Design review of a minibinder against a Chitinophagaceae recombinase domain

A phenylalanine on a strand near the target's C-terminus marked this site, offering both an aromatic ring and a backbone open to hydrogen bonding. Beside it lay a helical surface of prolines and valines, edged with glutamates. The target was a resolvase/invertase-type recombinase catalytic domain-containing protein from Chitinophagaceae, and the binder was a 93-residue miniprotein. All structures, and all gains, losses and neutral effects described here, were computational estimates rather than measurements.

Target sequence: MHRDQQLPDKKISMTDHIKRRAALLARCSSEANVCDQILKLKQAAAGNYHVDPDDIYGDQVGGGSAFSERAELSRLRANIENGSKQYDVVLATDPSRIARTPEGVQELVEWLEQKGVQLRFVQD

Starting binder sequence: MDLFLRRMFRRFMRRIFGEEWKGQVVLLRVLRGYGGNFEDFFENEEEVRRDFREFLRNSYFNERQVERQRRRLERFLREFGRFYREYRRRRRQ

Computed backbone of the complex, before any changes:
């Protein structure tokens, strides 16, 4: 028998040995609350994911704002789309930080999945 | 999926899952795996339950939240399933 992952001819994935990279995504109408979300997200990522300062995406806009008004969410999408950033996961505190409706959140989840990126929520 | 059935799906989903969007997002994702086809969805309820649990765990860090949303899924399957079965029966007539 192979140790924990190997049957005959099965290779260990190189990604099993590399710390996964995360983007932190926050949105709130007040700057103080955006900072609080980012702190919570940093705490959730600690020990599990690598996060650089430019992997933090915080929008100071209201929950009813259109996607075009969310410059940081747009920057995250562009960085993933053009390949300049490669993330394993996007972390947010809760789904309402992502879109105006649950349907909008599901749309982003599906898009991220197509790019190989998981969306996870740390609150509750 | 017709517009009426889609509208009723959203109504039941919002009533049963309430303002906690996490369950709604996961339910929508599970339904997407069946192409939005409610006949396939309800013909495969055990797979739906499994997929819902898996997506919840992938999306959340808290097992208590997973159990809460699982109970809401059971209520959804019961109540919307009853509505859907009546809807399908009338269309067959």
């Amino acid at each position: 028998m192979h140790r924990d992952q190997q049957l005959p001819d099965k290779k260990i994935s190189m990604t099993d040995h590399i710390k996964r990279r995360a983007a932190l995504l926050a949105r709130c109408s007040s700057e103080a609350n955006v900072c609080d979300q980012i702190l919570k997200l940093k705490q959730a990522a600690a020990g599990n994911y690598h996060v650089d300062p430019d992997d933090i995406y915080g929008d100071q806009v209201g929950g009813g704002s259109a996607f075009s008004e969310r410059a940081e969410l747009s920057r995250l999408r562009a960085n993933i789309e053009n390949g300049s950033k490669q993330y394993d996961v996007v972390l947010a505190t809760d789904p309402s930080r992502i879109a105006r409706t649950p349907e909008g959140v599901q749309e982003l989840v599906e898009w991220l999945e197509q790019k190989g990126v998981q969306l996870r929520f740390v609150q509750d | 999926m017709d517009l009426f059935l889609r509208r009723m799906f959203r109504r039941f989903m919002r009533r049963i899952f309430g303002e906690e969007w996490k369950g709604q997002v996961v339910l929508l994702r599970v339904l997407r795996g069946y192409g939005g086809n409610f006949e396939d969805f309800f013909e495969n309820e055990e797979e739906v339950r499994r997929d819902f649990r898996e997506f919840l765990r992938n999306s959340y860090f808290n097992e208590r939240q997973v159990e809460r949303q699982r109970r809401r899924l059971e209520r959804f399957l019961r109540e919307f399933g009853r509505f859907y079965r009546e809807y399908r029966r009338r269309r067959r007539q």

In the starting model, the binder's helices 1 and 2 faced the target's helical surface, while the end of helix 4 and the following loop ran along target Gln118 to Asp124. Each design was made from, and compared with, the best design so far. All mutations were in the binder.

Design 1. The variant with Tyr60→Arg and Asn62→Leu was predicted to be strongly affinity-lowering. In the loop after helix 4, Tyr60 had made a backbone hydrogen bond to target Arg120, and Asn62 had rested against target Asp124. The variant could not be placed reliably. Arginine near arginine and leucine beside a carboxylate were both plausible liabilities, but their effects could not be separated.

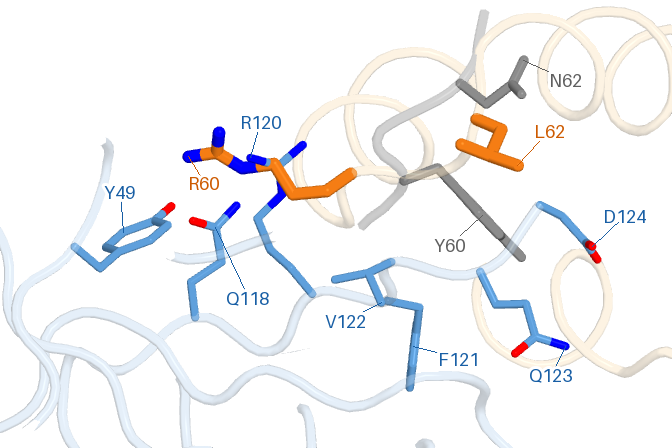
Tyr60→Arg and Asn62→Leu near target Arg120 and Asp124, with the variant laid onto the earlier pose, old side chains gray, new ones orange and target residues blue. Throughout, dashed lines are the polar contacts of just the one model drawn; the description keeps to bonds found in a majority of the models.

Design 2. When Leu28→Phe was introduced, predicted binding declined sharply. Leu28, in helix 2, had lain against target Pro102, Glu103 and Gln106, and the phenylalanine version had no dependable binding mode. The rigid ring may have been awkward in this particular arrangement, although the contacts did not establish a cause.

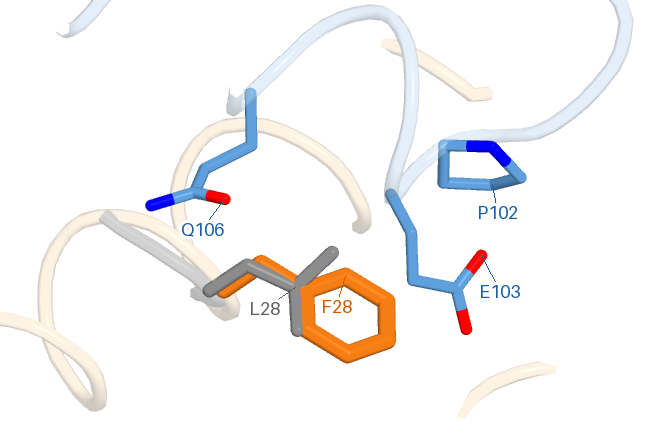
Leu28→Phe with target Pro102, Glu103 and Gln106.

Design 3. The Tyr60→Glu variant's modelled engagement with the target faded greatly. No convincing complex emerged. Glutamate could in principle have made the same backbone bond to target Arg120, so the tyrosine side chain probably contributed something itself, perhaps by shaping the loop.

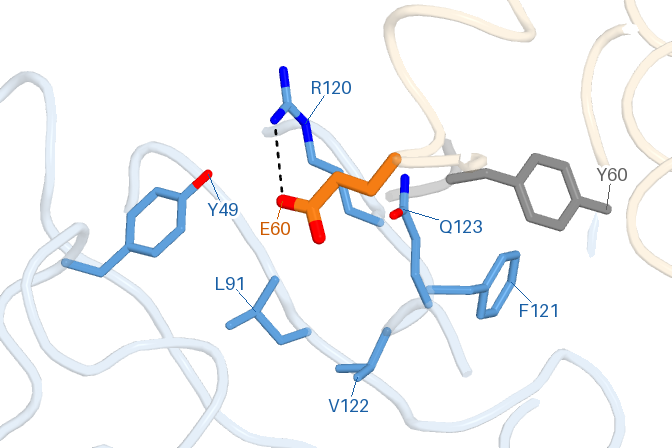
Tyr60→Glu with target Arg120, Phe121 and neighbouring residues.

Design 4. The combination of Arg10→Leu, Lys22→Met and Phe61→Leu was predicted to lower affinity. Arg10, in helix 1, had formed a salt bridge with target Glu103. Lys22, in helix 2, had touched target Pro95 and hydrogen-bonded to the backbone of target Gln123, while Phe61, in the loop, had nestled among target Leu91, Arg120, Phe121 and Val122. The variant's position was uncertain, and the loss could not be assigned to either removed charge or to the missing ring.

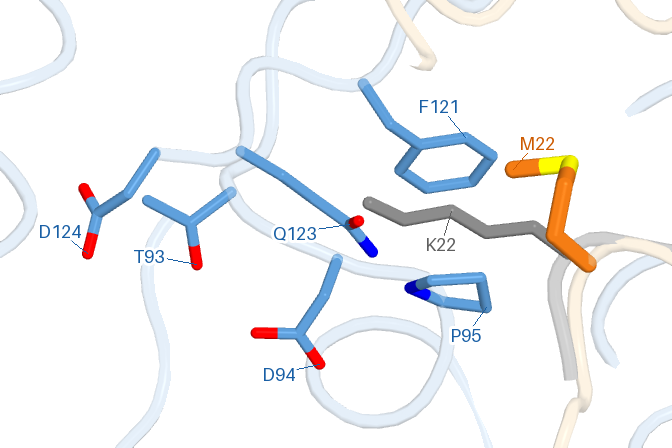
Lys22→Met with target Pro95, Phe121 and Gln123.

Design 5. With Val25→Tyr, computed binding declined. Val25, in helix 2, had sat against target Pro102 and Val105, and the variant found no reliable placement. A compact nonpolar side chain seemed to suit this spot better than a large ring bearing a hydroxyl.

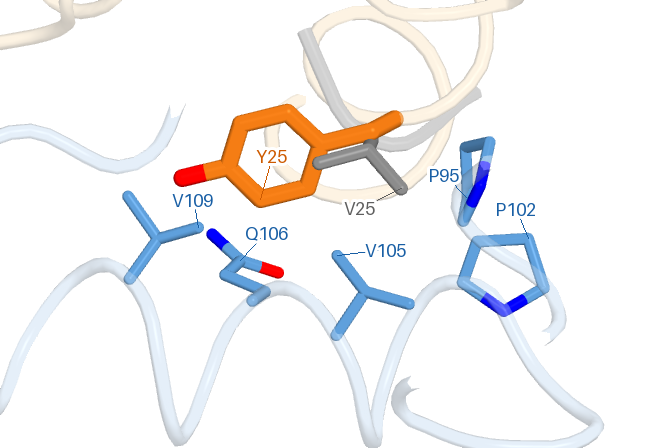
Val25→Tyr with target Pro102, Val105 and Gln106.

Design 6. Engagement was expected to fade for the variant carrying Arg14→Ile, Leu28→Ile and Phe55→Met. Arg14, in helix 1, had paired with target Glu103, Leu28 had covered the adjoining surface, and Phe55, in helix 4, had only grazed target Glu113. The complex was not modelled with confidence. Losing the salt bridge or altering the shape at position 28 could each have contributed.

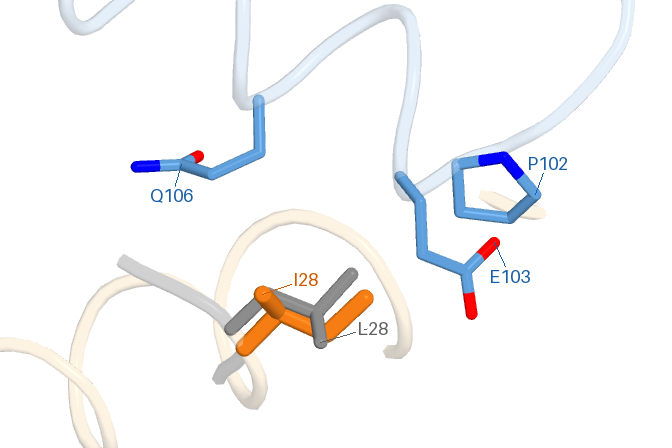
Leu28→Ile with target Pro102, Glu103 and Gln106.

Design 7. The variant with Ser59→Gln and Arg70→Met was predicted to be affinity-enhancing. Position 59, at the end of helix 4, kept its backbone-to-backbone hydrogen bond with target Phe121, and position 70, in helix 5, had no lasting target contact before or after. Elsewhere, binder Arg29 gained contact with target Val109, and binder Tyr60 with target Phe121. The benefit may therefore have been indirect, and neither mutation could be credited alone. This became the best design so far.

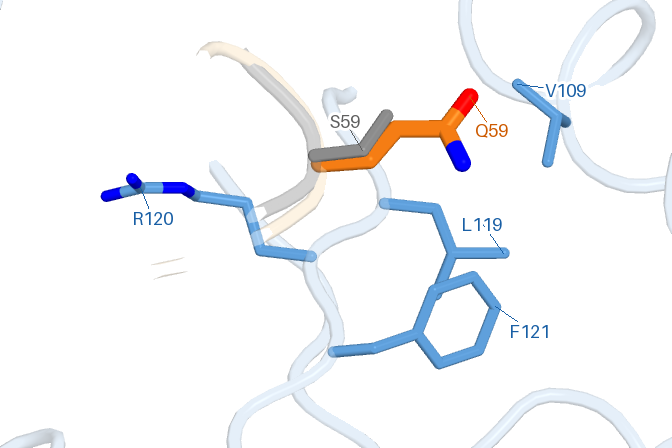
Ser59→Gln with target Leu119, Arg120 and Phe121.

Design 8. When Asn44→His and Phe55→Trp were added, predicted binding declined. Position 44, in a loop, stayed clear of the target. Trp55 reached target Glu113, which the phenylalanine had not steadily done, and binder Gln59 gained contact with target Phe121. However, binder Leu28 lost target Gln106 and binder Arg29 lost target Val109, suggesting that the new contacts came at the expense of helix 2.

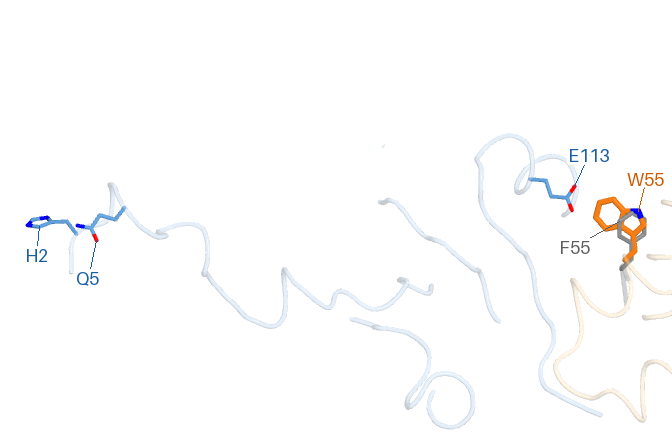
Phe55→Trp with target His2, Gln5 and Glu113.

Design 9. Modelled engagement faded with Arg32→Ala and Phe55→Leu. Arg32, in helix 2, had formed a salt bridge with target Glu110, whereas alanine merely brushed that residue and target Gln106. Position 55 had no steady contact either way. Binder Leu28 gained a backbone hydrogen bond to target Gln106 as binder Val25 lost touch with it. The missing charge pair was the likeliest cause, though it was not tested alone.

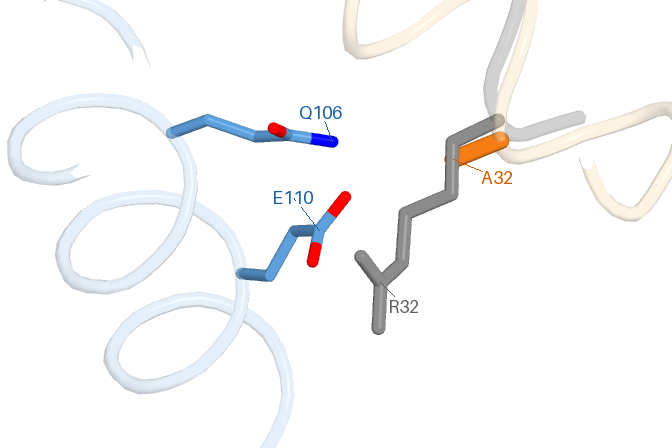
Arg32→Ala with target Gln106 and Glu110.

Design 10. Variant Val25→Gln was predicted to lower affinity greatly. Valine had been in contact with target Pro102, Val105 and Gln106, and glutamine left the binder without a credible pose. Burying a polar amide against this largely nonpolar patch was probably costly.

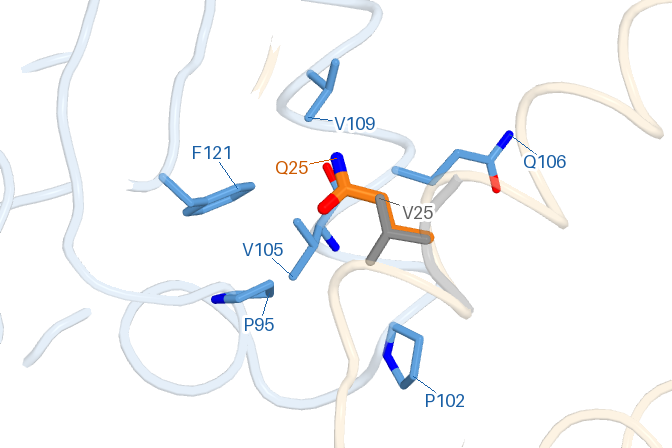
Val25→Gln near target Pro102, Val105 and Gln106, with the variant laid onto the earlier pose.

Design 11. When Gln65→Val was introduced, predicted binding improved greatly. Both side chains, in helix 5, leaned against target Asp124, and the only new interaction was a distant backbone hydrogen bond from binder Leu28 to target Gln106. The contacts did not explain so large an effect. Val65 was carried forward in the best design so far.

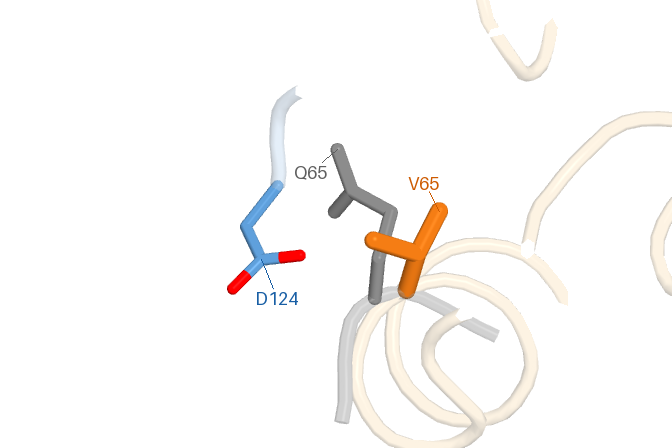
Gln65→Val with target Asp124.

Design 12. The variant with Arg32→Tyr, Phe61→Leu and Val65→Tyr showed a steep fall in modelled engagement. It could not be positioned reliably. It had given up the salt bridge to target Glu110, shrunk the side chain lying against target Leu91 and Val122, and added bulk beside target Asp124. Any of these could have mattered.

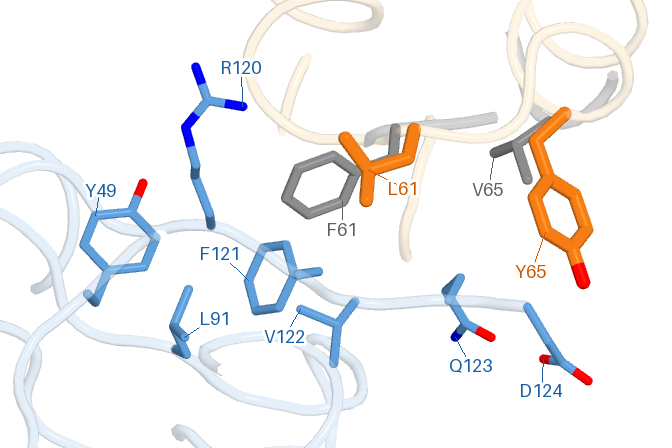
Phe61→Leu and Val65→Tyr with target Leu91, Arg120, Val122 and Asp124.

Design 13. The pair Glu45→Leu and Gln59→Ser was predicted to be affinity-lowering. Position 45, in helix 4, made no regular target contact in either form, and serine preserved the backbone bond to target Phe121. Binder Leu28 lost its packing against target Gln106, but the contacts offered little else to explain the decline.

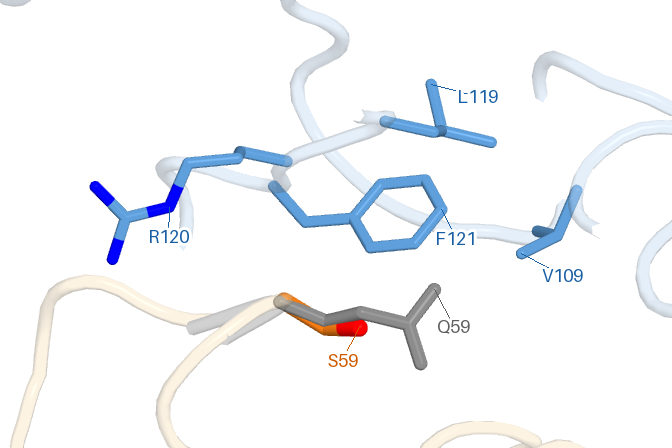
Gln59→Ser with target Leu119, Arg120 and Phe121.

Design 14. When Glu19→Arg, Lys22→Met and Gln59→Ser were introduced together, predicted binding improved. Position 19, in a loop, remained out of contact, and Ser59 kept the backbone bond. Lys22 had by then touched only target Pro95, while methionine also reached target Val109 and Phe121, a nonpolar cluster suited to its flexible, uncharged chain. This was a plausible, though not isolated, source of the gain. Binder Arg14 replaced Arg10 as the partner of target Glu103, binder Tyr60 reached target Gln123, and binder Phe61 reached target Ala44. Binder Val25 and Leu28 both drew away from target Pro102. All three mutations passed into the best design so far.

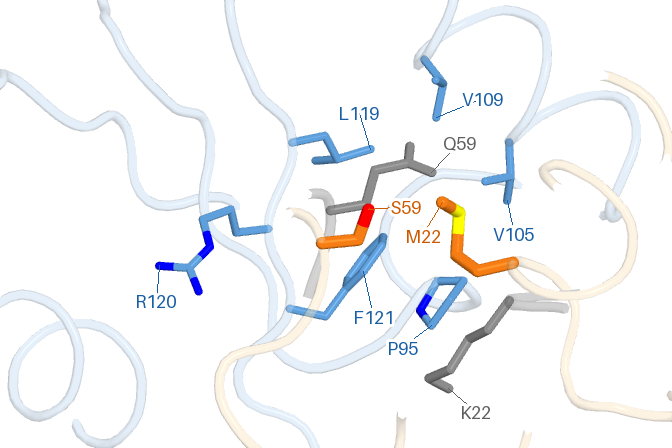
Lys22→Met and Gln59→Ser near target Pro95, Val109 and Phe121, with the old binder laid onto the new pose.

Design 15. Engagement was expected to fade sharply with Trp21→Gln and Val25→Leu. Trp21, in helix 2, had spread across target Pro95, Ser96, Arg100, Thr101 and Pro102, and Val25 had met target Val105 and Gln106. No trustworthy complex remained. Glutamine could hardly have covered the same area as the indole, though the larger leucine may also have interfered.

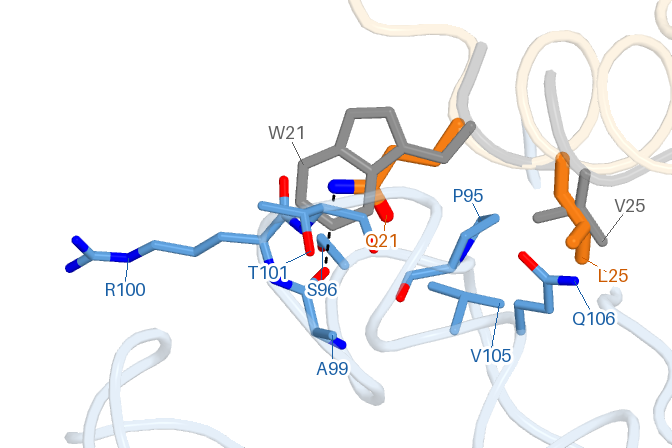
Trp21→Gln and Val25→Leu with target Pro95, Arg100, Val105 and Gln106.

Design 16. The variant with Leu28→Tyr, Asn58→Arg and Val65→Gln was predicted to be roughly affinity-preserving. Tyr28 settled against target Gln106, which leucine now only skimmed, so a ring could be accommodated there in this setting. Arg58, in helix 4, retained the backbone hydrogen bonds to target Gln118 and Arg120. Gln65 touched target Gln123 and Asp124 as valine had, while binder Tyr60 lost target Gln123. Opposing effects may have cancelled, given the earlier gain from Val65. The mutations were not kept.

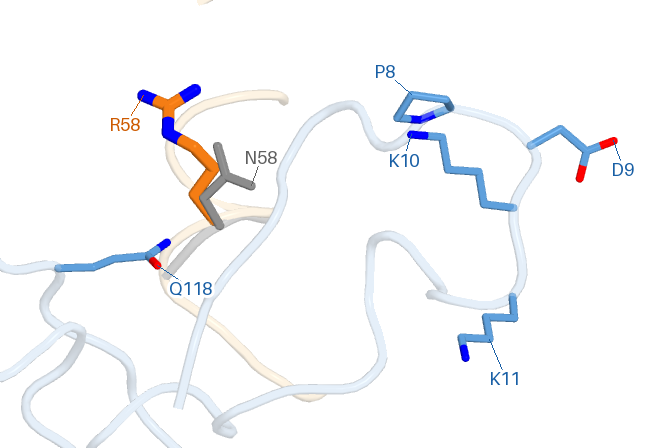
Asn58→Arg with target Asp9, Lys10 and Gln118.

Design 17. With Val25→Ser, computed binding declined sharply. Serine hydrogen-bonded to the backbone of target Pro102 and still touched target Gln106, but no longer reached target Val105. Binder Trp21 also lost target Pro95. The new polar bond apparently did not repay the lost nonpolar packing.

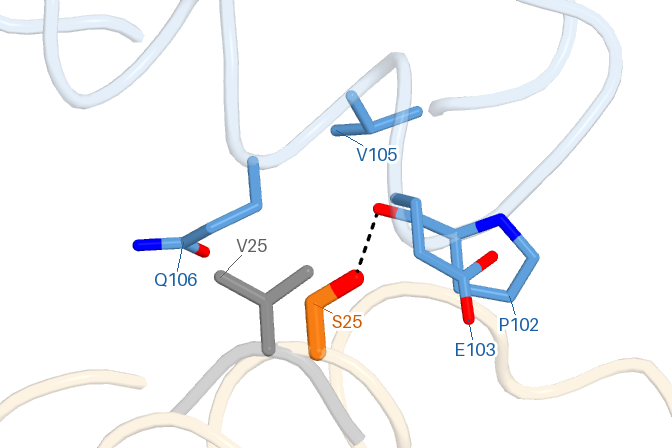
Val25→Ser with target Pro102, Val105 and Gln106.

Design 18. Modelled engagement faded greatly for the variant with Val25→Thr, Tyr60→Glu and Phe61→Leu. Its binding mode was unresolved. Threonine brought a hydroxyl to the spot facing target Val105, while the loop lost both the Tyr60 ring against target Phe121 and Gln123 and the Phe61 ring against target Ala44, Leu91, Arg120 and Val122. Tyr60→Glu had been damaging alone, so the shares of the other two remained unknown.

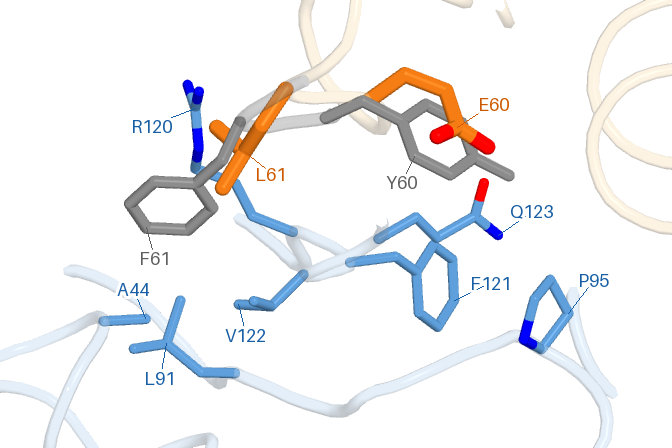
Phe61→Leu and Tyr60→Glu with target Ala44, Leu91, Phe121 and Gln123.

Design 19. The combination of Trp21→Lys, Asn58→Arg and Tyr60→Val was predicted to be strongly affinity-lowering. Lys21 still touched target Pro95 and Arg100 and hydrogen-bonded to target Ser96 and the Arg100 backbone, but left target Thr101 and Pro102. Arg58 kept its backbone bond to target Arg120 but not Gln118. Val60 made a backbone bond to target Arg120 without tyrosine's packing. Binder Val25 and Leu28 regained target Pro102, and Leu28 also met target Glu103, but binder Arg14 lost its salt bridge, Met22 lost target Val109, and Val65 lost target Gln123. Removing two aromatic rings probably outweighed the new contacts.

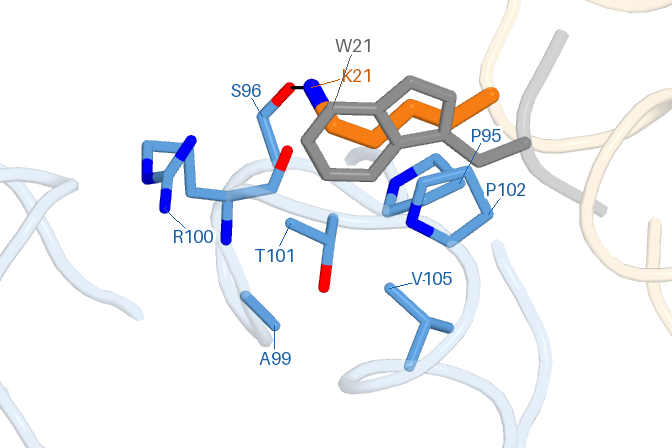
Trp21→Lys with target Pro95, Ser96, Arg100 and Pro102.

Design 14 was the best overall, with a confidently modelled interface and predicted binding far better than the start. It carried Glu19→Arg, Lys22→Met, Gln65→Val and Arg70→Met, with position 59 back to serine.

Final binder sequence: MDLFLRRMFRRFMRRIFGREWMGQVVLLRVLRGYGGNFEDFFENEEEVRRDFREFLRNSYFNERVVERQMRRLERFLREFGRFYREYRRRRRQ

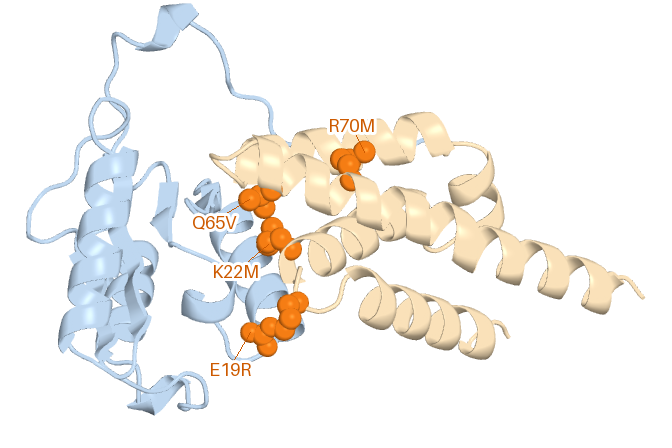
The whole final complex, with the target pale blue, the binder pale orange and side chains that differ from the start as orange spheres.

The predictions favored a nonpolar centre on binder helix 2: a broad aromatic at 21 over the target's Pro95 to Pro102 stretch, methionine at 22 reaching target Val109 and Phe121, and valine at 25 against target Val105. The evidence was firmest at 25, where tyrosine, glutamine and serine each lowered predicted binding alone. Around this centre, binder arginines at 14, 29 and 32 matched target Glu103, Glu113 and Glu110.

Along the target's strand, the models favored backbone hydrogen bonds from binder positions 58, 59 and 61, with some side-chain freedom at 58 and 59. They also favored aromatic rings at 60 and 61, although 61 was never changed alone, and valine at 65 beside target Asp124. Position 28 appeared to depend on its setting. The changes they argued against were bulk or polarity at 25, removal of the rings at 21, 60 and 61, loss of the arginines at 14 and 32, and trading nonpolar packing for an extra hydrogen bond.